# Fitting a minibinder to an aromatic surface on a DUF192 protein

The surface this binder covers is largely aromatic: a helical stretch displays phenylalanines and a tryptophan, and neighboring loops add more rings, a methionine and an isoleucine, with arginines among them. It belongs to a DUF192 domain-containing protein from Chloroflexota.

Target sequence: MQVYNLTRRCVLIQQAQLAATFWQRFRGLMGVRTLPDGAGLILVGDKSIHTFFMRFPIDVVYVDEARVVIRTDHRMKPYRIGPFVQAAAYVLEMPAGTIARTGTLPGDRLEFREQPDN

The starting binder, a helical design of 71 residues: YMEEMERFKKENPGASMLDMTAFAAILAAREPGLSPELKKDIAEQAERLVESGLADNPKVIEELKKLEAEN

Predicted starting complex, target first:
Amino acid sequence: MQVYNLTRRCVLIQQAQLAATFWQRFRGLMGVRTLPDGAGLILVGDKSIHTFFMRFPIDVVYVDEARVVIRTDHRMKPYRIGPFVQAAAYVLEMPAGTIARTGTLPGDRLEFREQPDN
Amino acid sequence: YMEEMERFKKENPGASMLDMTAFAAILAAREPGLSPELKKDIAEQAERLVESGLADNPKVIEELKKLEAEN
Repeated sequence: MQVYNLTRRCVLIQQAQLAATFWQRFRGLMGVRTLPDGAGLILVGDKSIHTFFMRFPIDVVYVDEARVVIRTDHRMKPYRIGPFVQAAAYVLEMPAGTIARTGTLPGDRLEFREQPDN
Repeated sequence: YMEEMERFKKENPGASMLDMTAFAAILAAREPGLSPELKKDIAEQAERLVESGLADNPKVIEELKKLEAEN
């Protein structure tokens, strides 16, 4: 799945994995060694995250039900509990530096683009 | 550590996502490679979840008390 920033006219996440189950959302990126450029994770139905047992910092984007960005956290460190963002319907995790590189800001409109499996 | 968290959830099926997060923090606070300052911060994060009532599972509360007694 691709996450596109309509406001900035750029790709935010080229290849996002969907985390919808309890364990997928809880595990997130725990134990993962690297997150390549353009990779990311969409936590469905979450309002916060944690980074316990993660190996690297990440950028975090909180998105409401309308796919509008409501909060961005740059370079969130391992071993942290993220903020509770009441309006969030999705939490996006991506490589550190992605928010700054794309210029993504609160109020930006995103599109989640399903990509056909090849 | 995922095995321990999976066992905890199996033994405590009513545990919420926030209970799981607090349990993960407690395990992380005991991880031998972390600085004492980071371990203290992690334990304080778990304490905040319990004090606020967001993490209310009895096993989580018990484990937090044990962790605090060690420090």

Every structure and outcome here comes from computation, not from an assay. Each mutant is built on and compared with the template, meaning the best design so far.

## Lysine 65 to alanine

Changing lysine 65 to alanine is predicted to stabilize the complex, and this mutant becomes the template. Neither side chain keeps up any contact with the target from this spot in binder helix 4. Alanine's preference for helices may help the fold, but the interface offers no explanation.

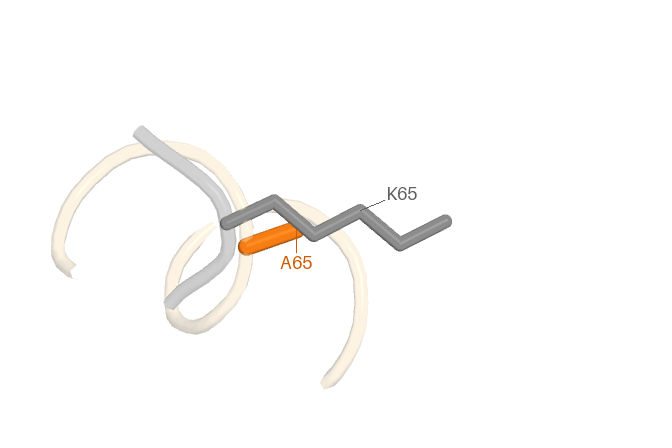
Lysine 65 to alanine, with the old side chain gray and the new one orange; target residues, otherwise blue, are too distant to appear. These views use one predicted model apiece and draw its polar contacts as dashes; some don't hold up in repeat predictions, and the text doesn't count them.

## Glutamate 68 to leucine

The glutamate 68 to leucine mutant scores below the template. This helix 4 position also lacks a lasting target contact, before or after. The cost may come from putting a greasy side chain where a charged one would be comfortable in water.

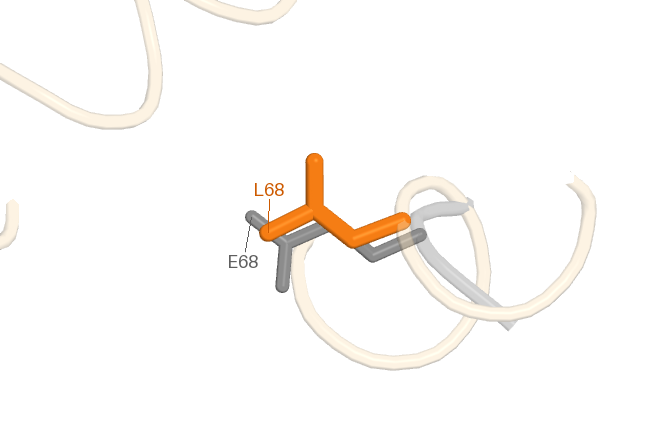
Glutamate 68 to leucine, with no target residue near enough to show.

## Leucine 34 to proline

Changing leucine 34 to proline is computed to be unfavorable. Both residues lie against target Tyr79 from a binder loop, so the partner is unchanged. Proline may constrain the loop awkwardly or cover the ring less well.

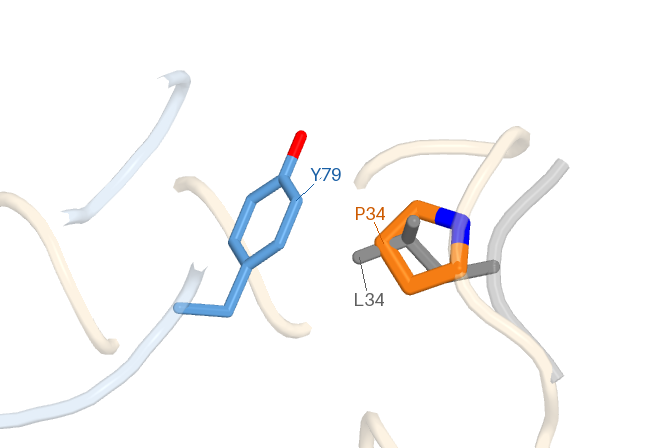
Leucine 34 to proline beside target Tyr79.

## Alanine 28 to tryptophan

Alanine 28 to tryptophan, in binder helix 2, underperforms in silico. The indole keeps alanine's contacts with target Phe53 and Tyr79 and adds Phe52. However, binder Tyr1 loses target Met30 and Phe53, and binder Ala24 loses Phe52, suggesting that the large ring displaces its neighbors.

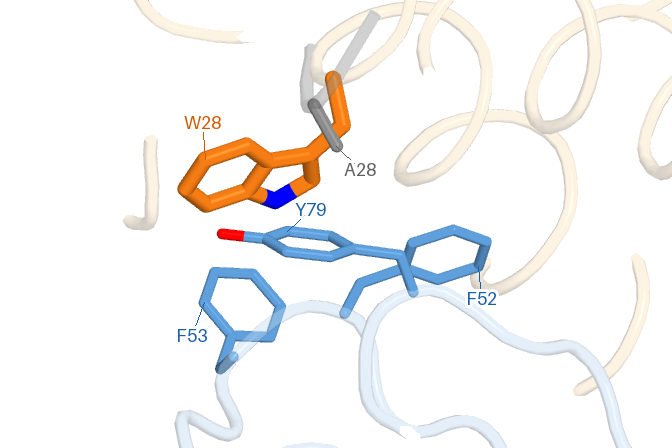
Alanine 28 to tryptophan with target Phe52, Phe53 and Tyr79.

## Methionine 5 to isoleucine and glutamine 45 to lysine

Together, methionine 5 to isoleucine and glutamine 45 to lysine score about level with the template and are not kept. In helix 1, isoleucine meets target Trp23 and Phe26 as methionine does. In helix 3, lysine still touches target Ile81 but gives up glutamine's hydrogen bonds to the Tyr79 and Ile81 backbone. The salt bridge from binder Asp41 to target Arg80 also goes, so these polar links are either dispensable or compensated here.

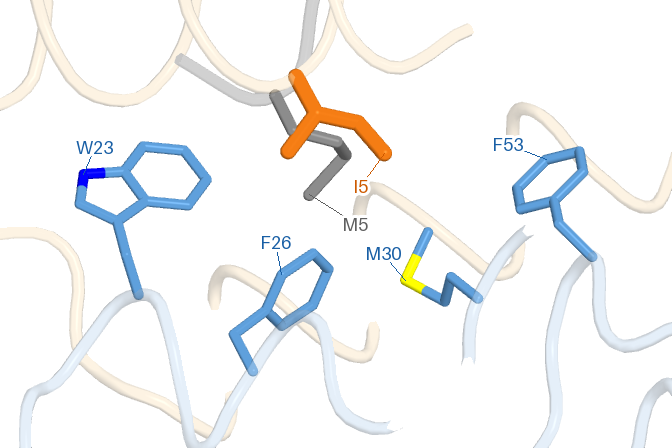
Methionine 5 to isoleucine with target Trp23, Phe26, Met30 and Phe53.

## Alanine 24 to tryptophan and glutamine 45 to aspartate

Combining alanine 24 to tryptophan with glutamine 45 to aspartate is predicted to destabilize the complex severely. In helix 2, Ala24 rests on target Phe26 and Phe52, and tryptophan extends this to Met30, His50 and Phe53. Binder Asp45 gains a salt bridge to target Arg80 but loses the hydrogen bond to Tyr79. Binder Tyr1 and Met2 both let go of target Met30, which hints at crowding, though this mutant cannot divide the blame.

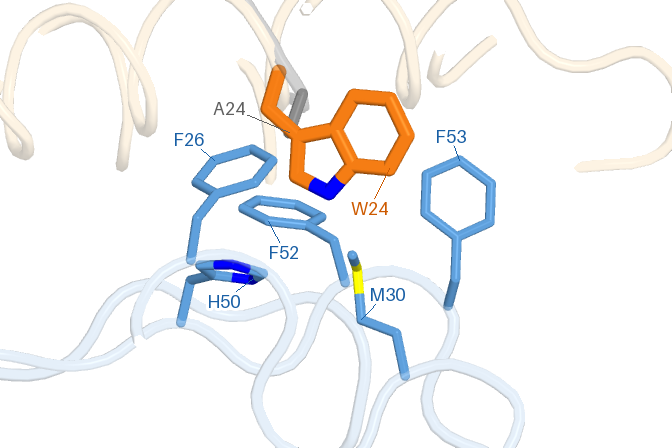
Alanine 24 to tryptophan among target Phe26, Met30, His50, Phe52 and Phe53.

## Alanine 25 to glycine

Alanine 25 to glycine scores below the template. Alanine's methyl group sits against target Phe52, which glycine only grazes. Removing it probably costs both nonpolar contact and some rigidity in helix 2.

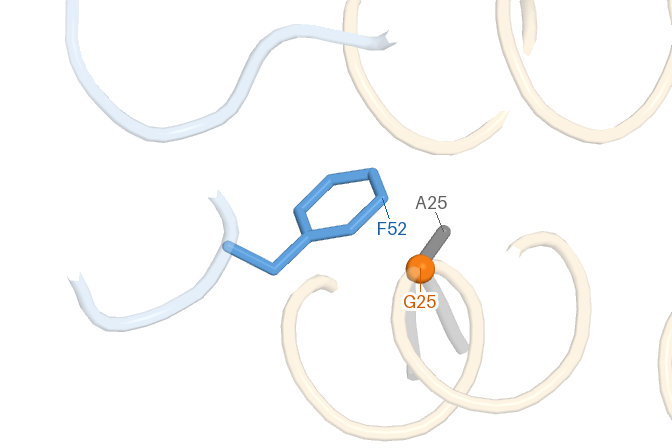
Alanine 25 to glycine next to target Phe52.

## Alanine 28 to serine and glutamate 31 to phenylalanine

Changing alanine 28 to serine along with glutamate 31 to phenylalanine is computed to be unfavorable. Serine keeps target Tyr79 but loses Phe53, while the new loop phenylalanine only meets Phe53, as glutamate already does. A hydroxyl may suit this aromatic patch poorly, but either change could be responsible.

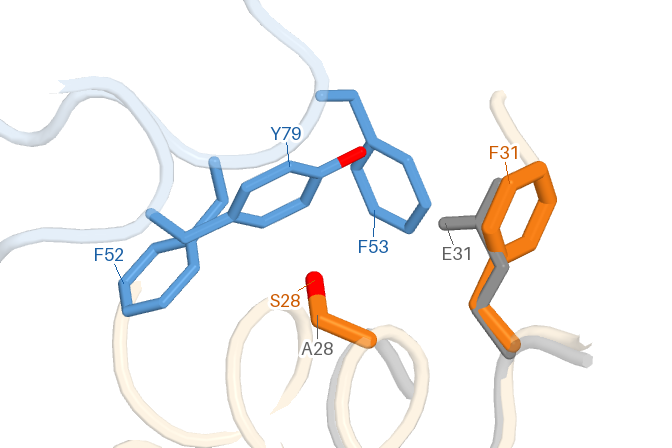
Alanine 28 to serine and glutamate 31 to phenylalanine with target Phe52, Phe53 and Tyr79.

## Tyrosine 1 to arginine

Tyrosine 1 to arginine outperforms the template in silico and is carried forward. Tyrosine at the binder's N terminus touches target Met30 and Phe53, whereas arginine keeps only Phe53. Meanwhile binder Met5 gains both of those partners, and binder Met2 reaches target Arg27. Removing the ring plausibly lets helix 1 settle against the target.

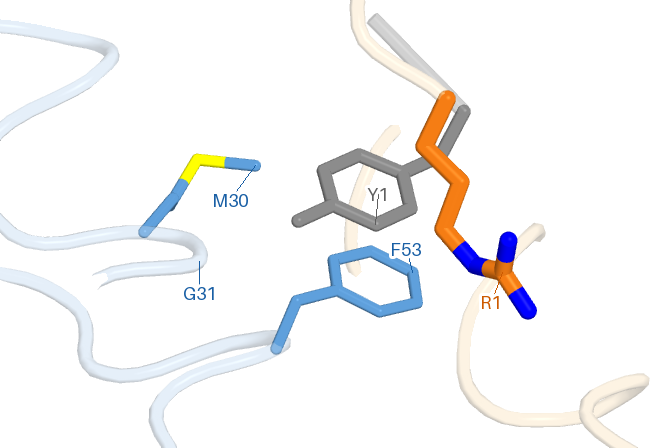
Tyrosine 1 to arginine with target Met30, Gly31 and Phe53.

## Leucine 49 to tyrosine

Changing leucine 49 to tyrosine is predicted to destabilize the complex. Either residue contacts target Ile81, but with tyrosine, binder Asp41 loses its salt bridge to target Arg80 and binder Gln45 its hydrogen bond to Tyr79. The larger ring may nudge helix 3 out of place, although similar losses are tolerated in the earlier mutant containing Lys45.

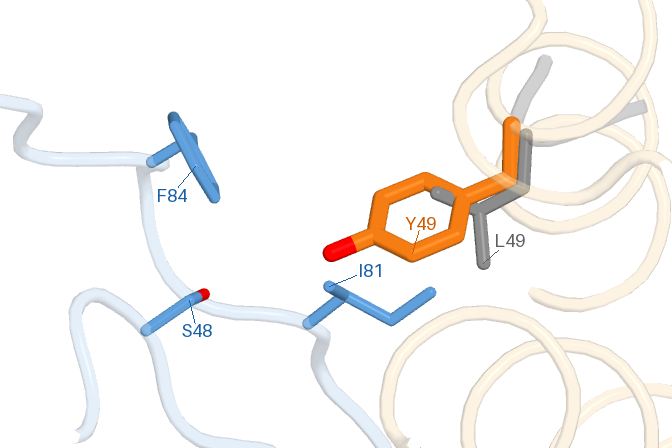
Leucine 49 to tyrosine with target Ser48, Ile81 and Phe84.

## Methionine 2 to aspartate and methionine 17 to tryptophan

The mutant with methionine 2 to aspartate and methionine 17 to tryptophan scores far below the template. In helix 1, aspartate trades methionine's packing against target Trp23, Phe26, Arg27 and Met30 for a salt bridge to Arg27. In helix 2, tryptophan keeps target Phe26 but leaves Phe22 and Arg25 for Ser48 and Ile49. Both changes strip nonpolar cover from the target's helical stretch, a likely source of the penalty.

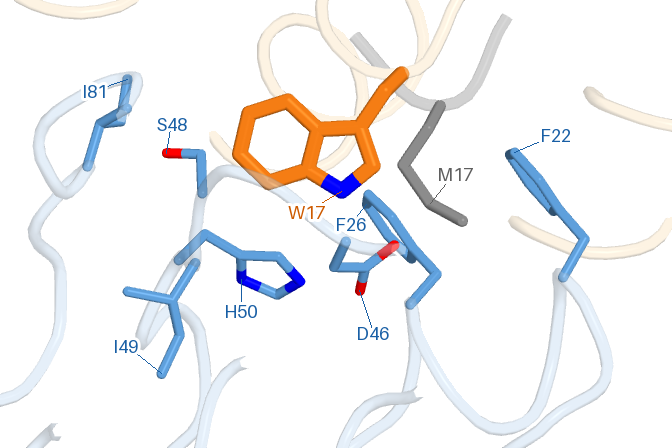
Methionine 17 to tryptophan with nearby target residues, including Phe22, Phe26, Ser48 and Ile49.

## Alanine 24 to tryptophan alone

On its own, alanine 24 to tryptophan underperforms in silico. The ring again reaches beyond target Phe26 and Phe52 to Met30, His50 and Phe53, while binder Met2 and Met5 lose Met30. It seems to compete with helix 1 for the same surface, so a side chain can gain contacts while the design loses ground.

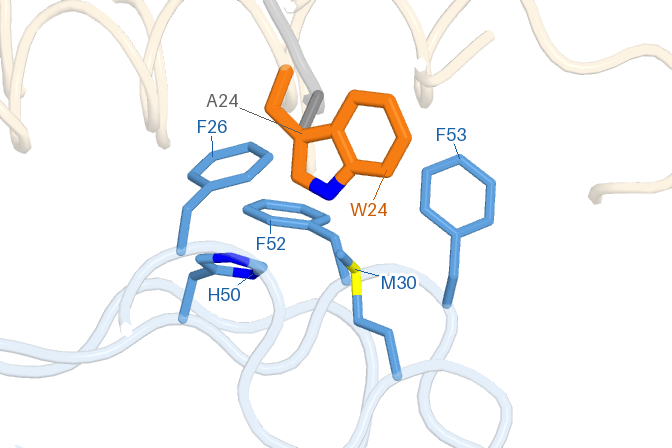
Alanine 24 to tryptophan facing target Phe26, Met30, His50, Phe52 and Phe53.

## Methionine 5 to phenylalanine

Methionine 5 to phenylalanine is computed to be favorable and joins the template. The target partners remain Trp23, Phe26, Met30 and Phe53. A rigid, flat ring may fit this mostly aromatic cluster better than a flexible methionine does.

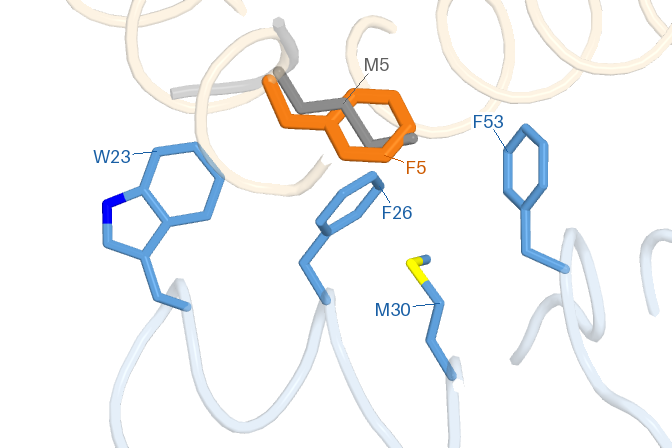
Methionine 5 to phenylalanine amid target Trp23, Phe26, Met30 and Phe53.

## Arginine 1 to proline and leucine 18 to asparagine

Arginine 1 to proline with leucine 18 to asparagine scores above the template, and both changes are kept. Proline preserves the contact with target Phe53. In helix 2, asparagine lies against target Phe84, which leucine only brushes. Proline may suit the start of helix 1, or asparagine may fit better beside Phe84, but their contributions cannot be separated.

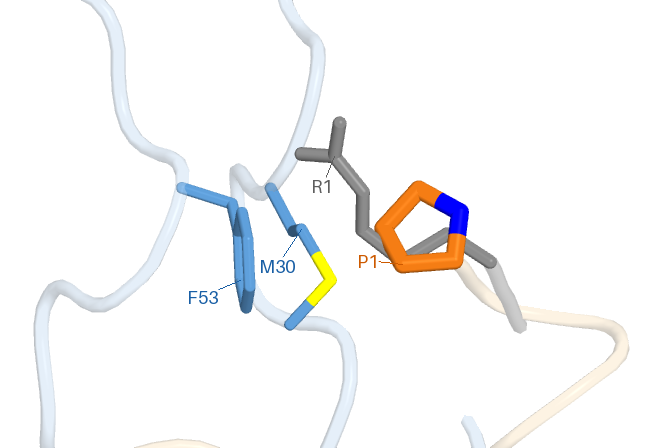
Arginine 1 to proline with target Met30 and Phe53.

## Glycine 14 to aspartate

Glycine 14 to aspartate is computed to be roughly neutral, so the template stands. Neither residue engages the target consistently from this binder loop, which appears to tolerate the added charge.

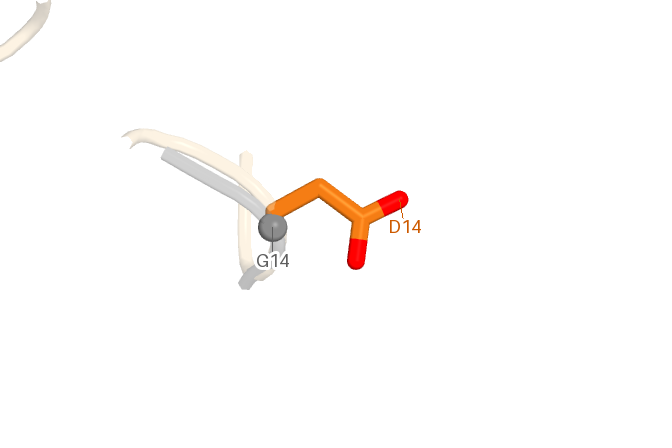
Glycine 14 to aspartate, with no target residue close enough to draw.

## Glutamate 6 to methionine

Glutamate 6 to methionine scores on a par with the template and is not adopted. Both side chains lean on target Trp23 from helix 1. Glutamate's methylene groups may already supply the nonpolar contact that is useful here.

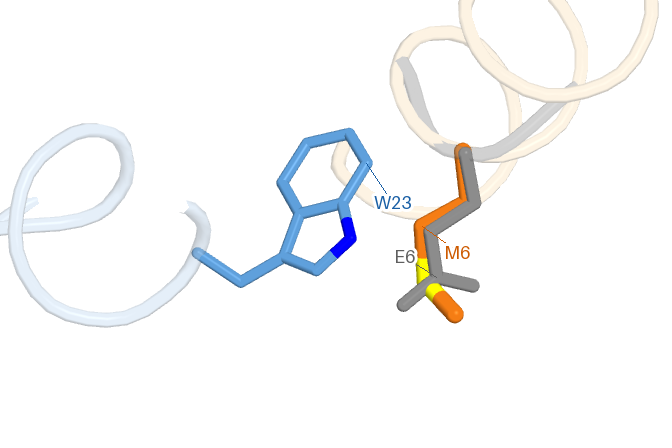
Glutamate 6 to methionine beside target Trp23.

## Methionine 2 to isoleucine and methionine 20 to valine

Pairing methionine 2 to isoleucine with methionine 20 to valine is predicted to destabilize the complex. Isoleucine keeps target Trp23 and Arg27 and adds Phe26, while valine in helix 2 retains Phe22, Trp23 and Phe26. Binder Pro1 loses target Phe53, but otherwise the contacts explain little. Both new residues are beta-branched, which helices generally accommodate less well than methionine.

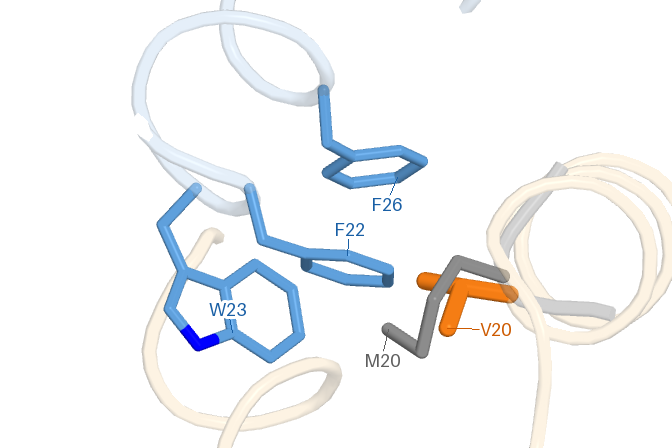
Methionine 20 to valine with target Phe22, Trp23 and Phe26.

## Phenylalanine 5 to methionine and phenylalanine 8 to leucine

Phenylalanine 5 to methionine plus phenylalanine 8 to leucine performs about the same as the template in silico, and neither is kept. Methionine holds target Trp23 and Phe26 but loses Met30 and Phe53. Position 8, also in helix 1, has no persistent target contact either way. Leucine may offset the loss, or the advantage of binder Phe5 may depend on its surroundings.

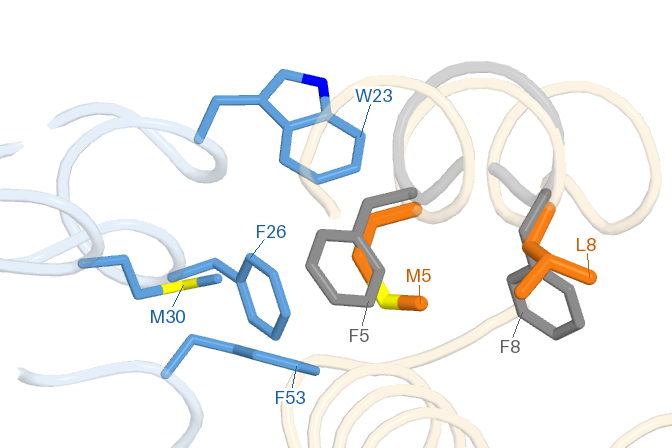
Phenylalanine 5 to methionine and phenylalanine 8 to leucine with target Trp23, Phe26, Met30 and Phe53.

## Leucine 54 to tyrosine

Leucine 54 to tyrosine leaves the predicted stability about unchanged, so leucine stays. Both residues meet target Phe84 from a binder loop, and an aromatic partner brings no evident advantage.

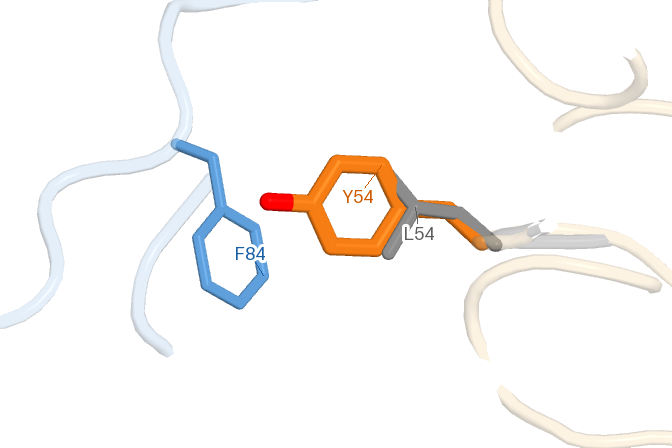
Leucine 54 to tyrosine next to target Phe84.

## The changes taken together

The best design carries tyrosine 1 to proline, methionine 5 to phenylalanine, leucine 18 to asparagine and lysine 65 to alanine. It scores far above the starting binder, and its interface is predicted with confidence.

Final sequence: PMEEFERFKKENPGASMNDMTAFAAILAAREPGLSPELKKDIAEQAERLVESGLADNPKVIEELAKLEAEN

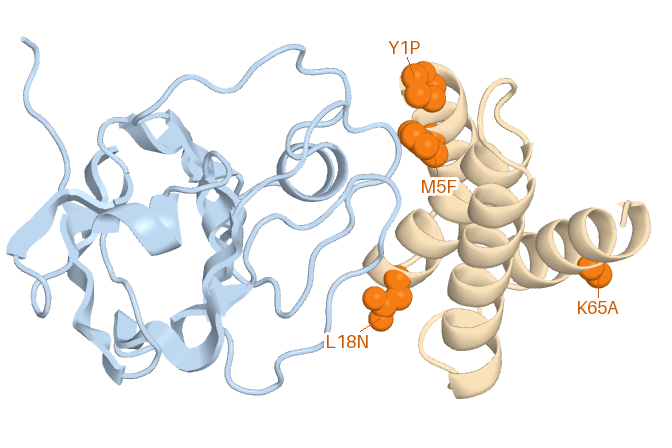
The whole final complex, with the target pale blue, the binder pale orange and the side chains that differ from the start as orange spheres.

## What this target wants from a binder

The predictions favor nonpolar cover over target Phe22, Trp23 and Phe26, supplied by binder Met2, Phe5, Met17 and Met20. Phe5 also spans to target Met30 and Phe53, though methionine does about as well when accompanied by Leu8. At binder position 1, arginine is preferred to tyrosine, and proline does better still when paired with Asn18.

Opposite target Phe52 and Phe53, the favored side chains are small: alanine at binder positions 24, 25 and 28. Around target Tyr79 and Ile81, the modelled interface uses binder Leu34, Leu38, Ile42 and Leu49. Binder Asp41 and Gln45 add polar links that are not shown to be essential. Away from the interface, Ala65 and Glu68 are preferred to the alternatives tried.

The predictions argue against tryptophan at binder position 24 or 28, glycine at 25, proline at 34 and tyrosine at 49, and against the paired replacements of Met2 with Met17 or Met20. Overall, they favor side chains that cover the target's rings while leaving room for their neighbors to do the same.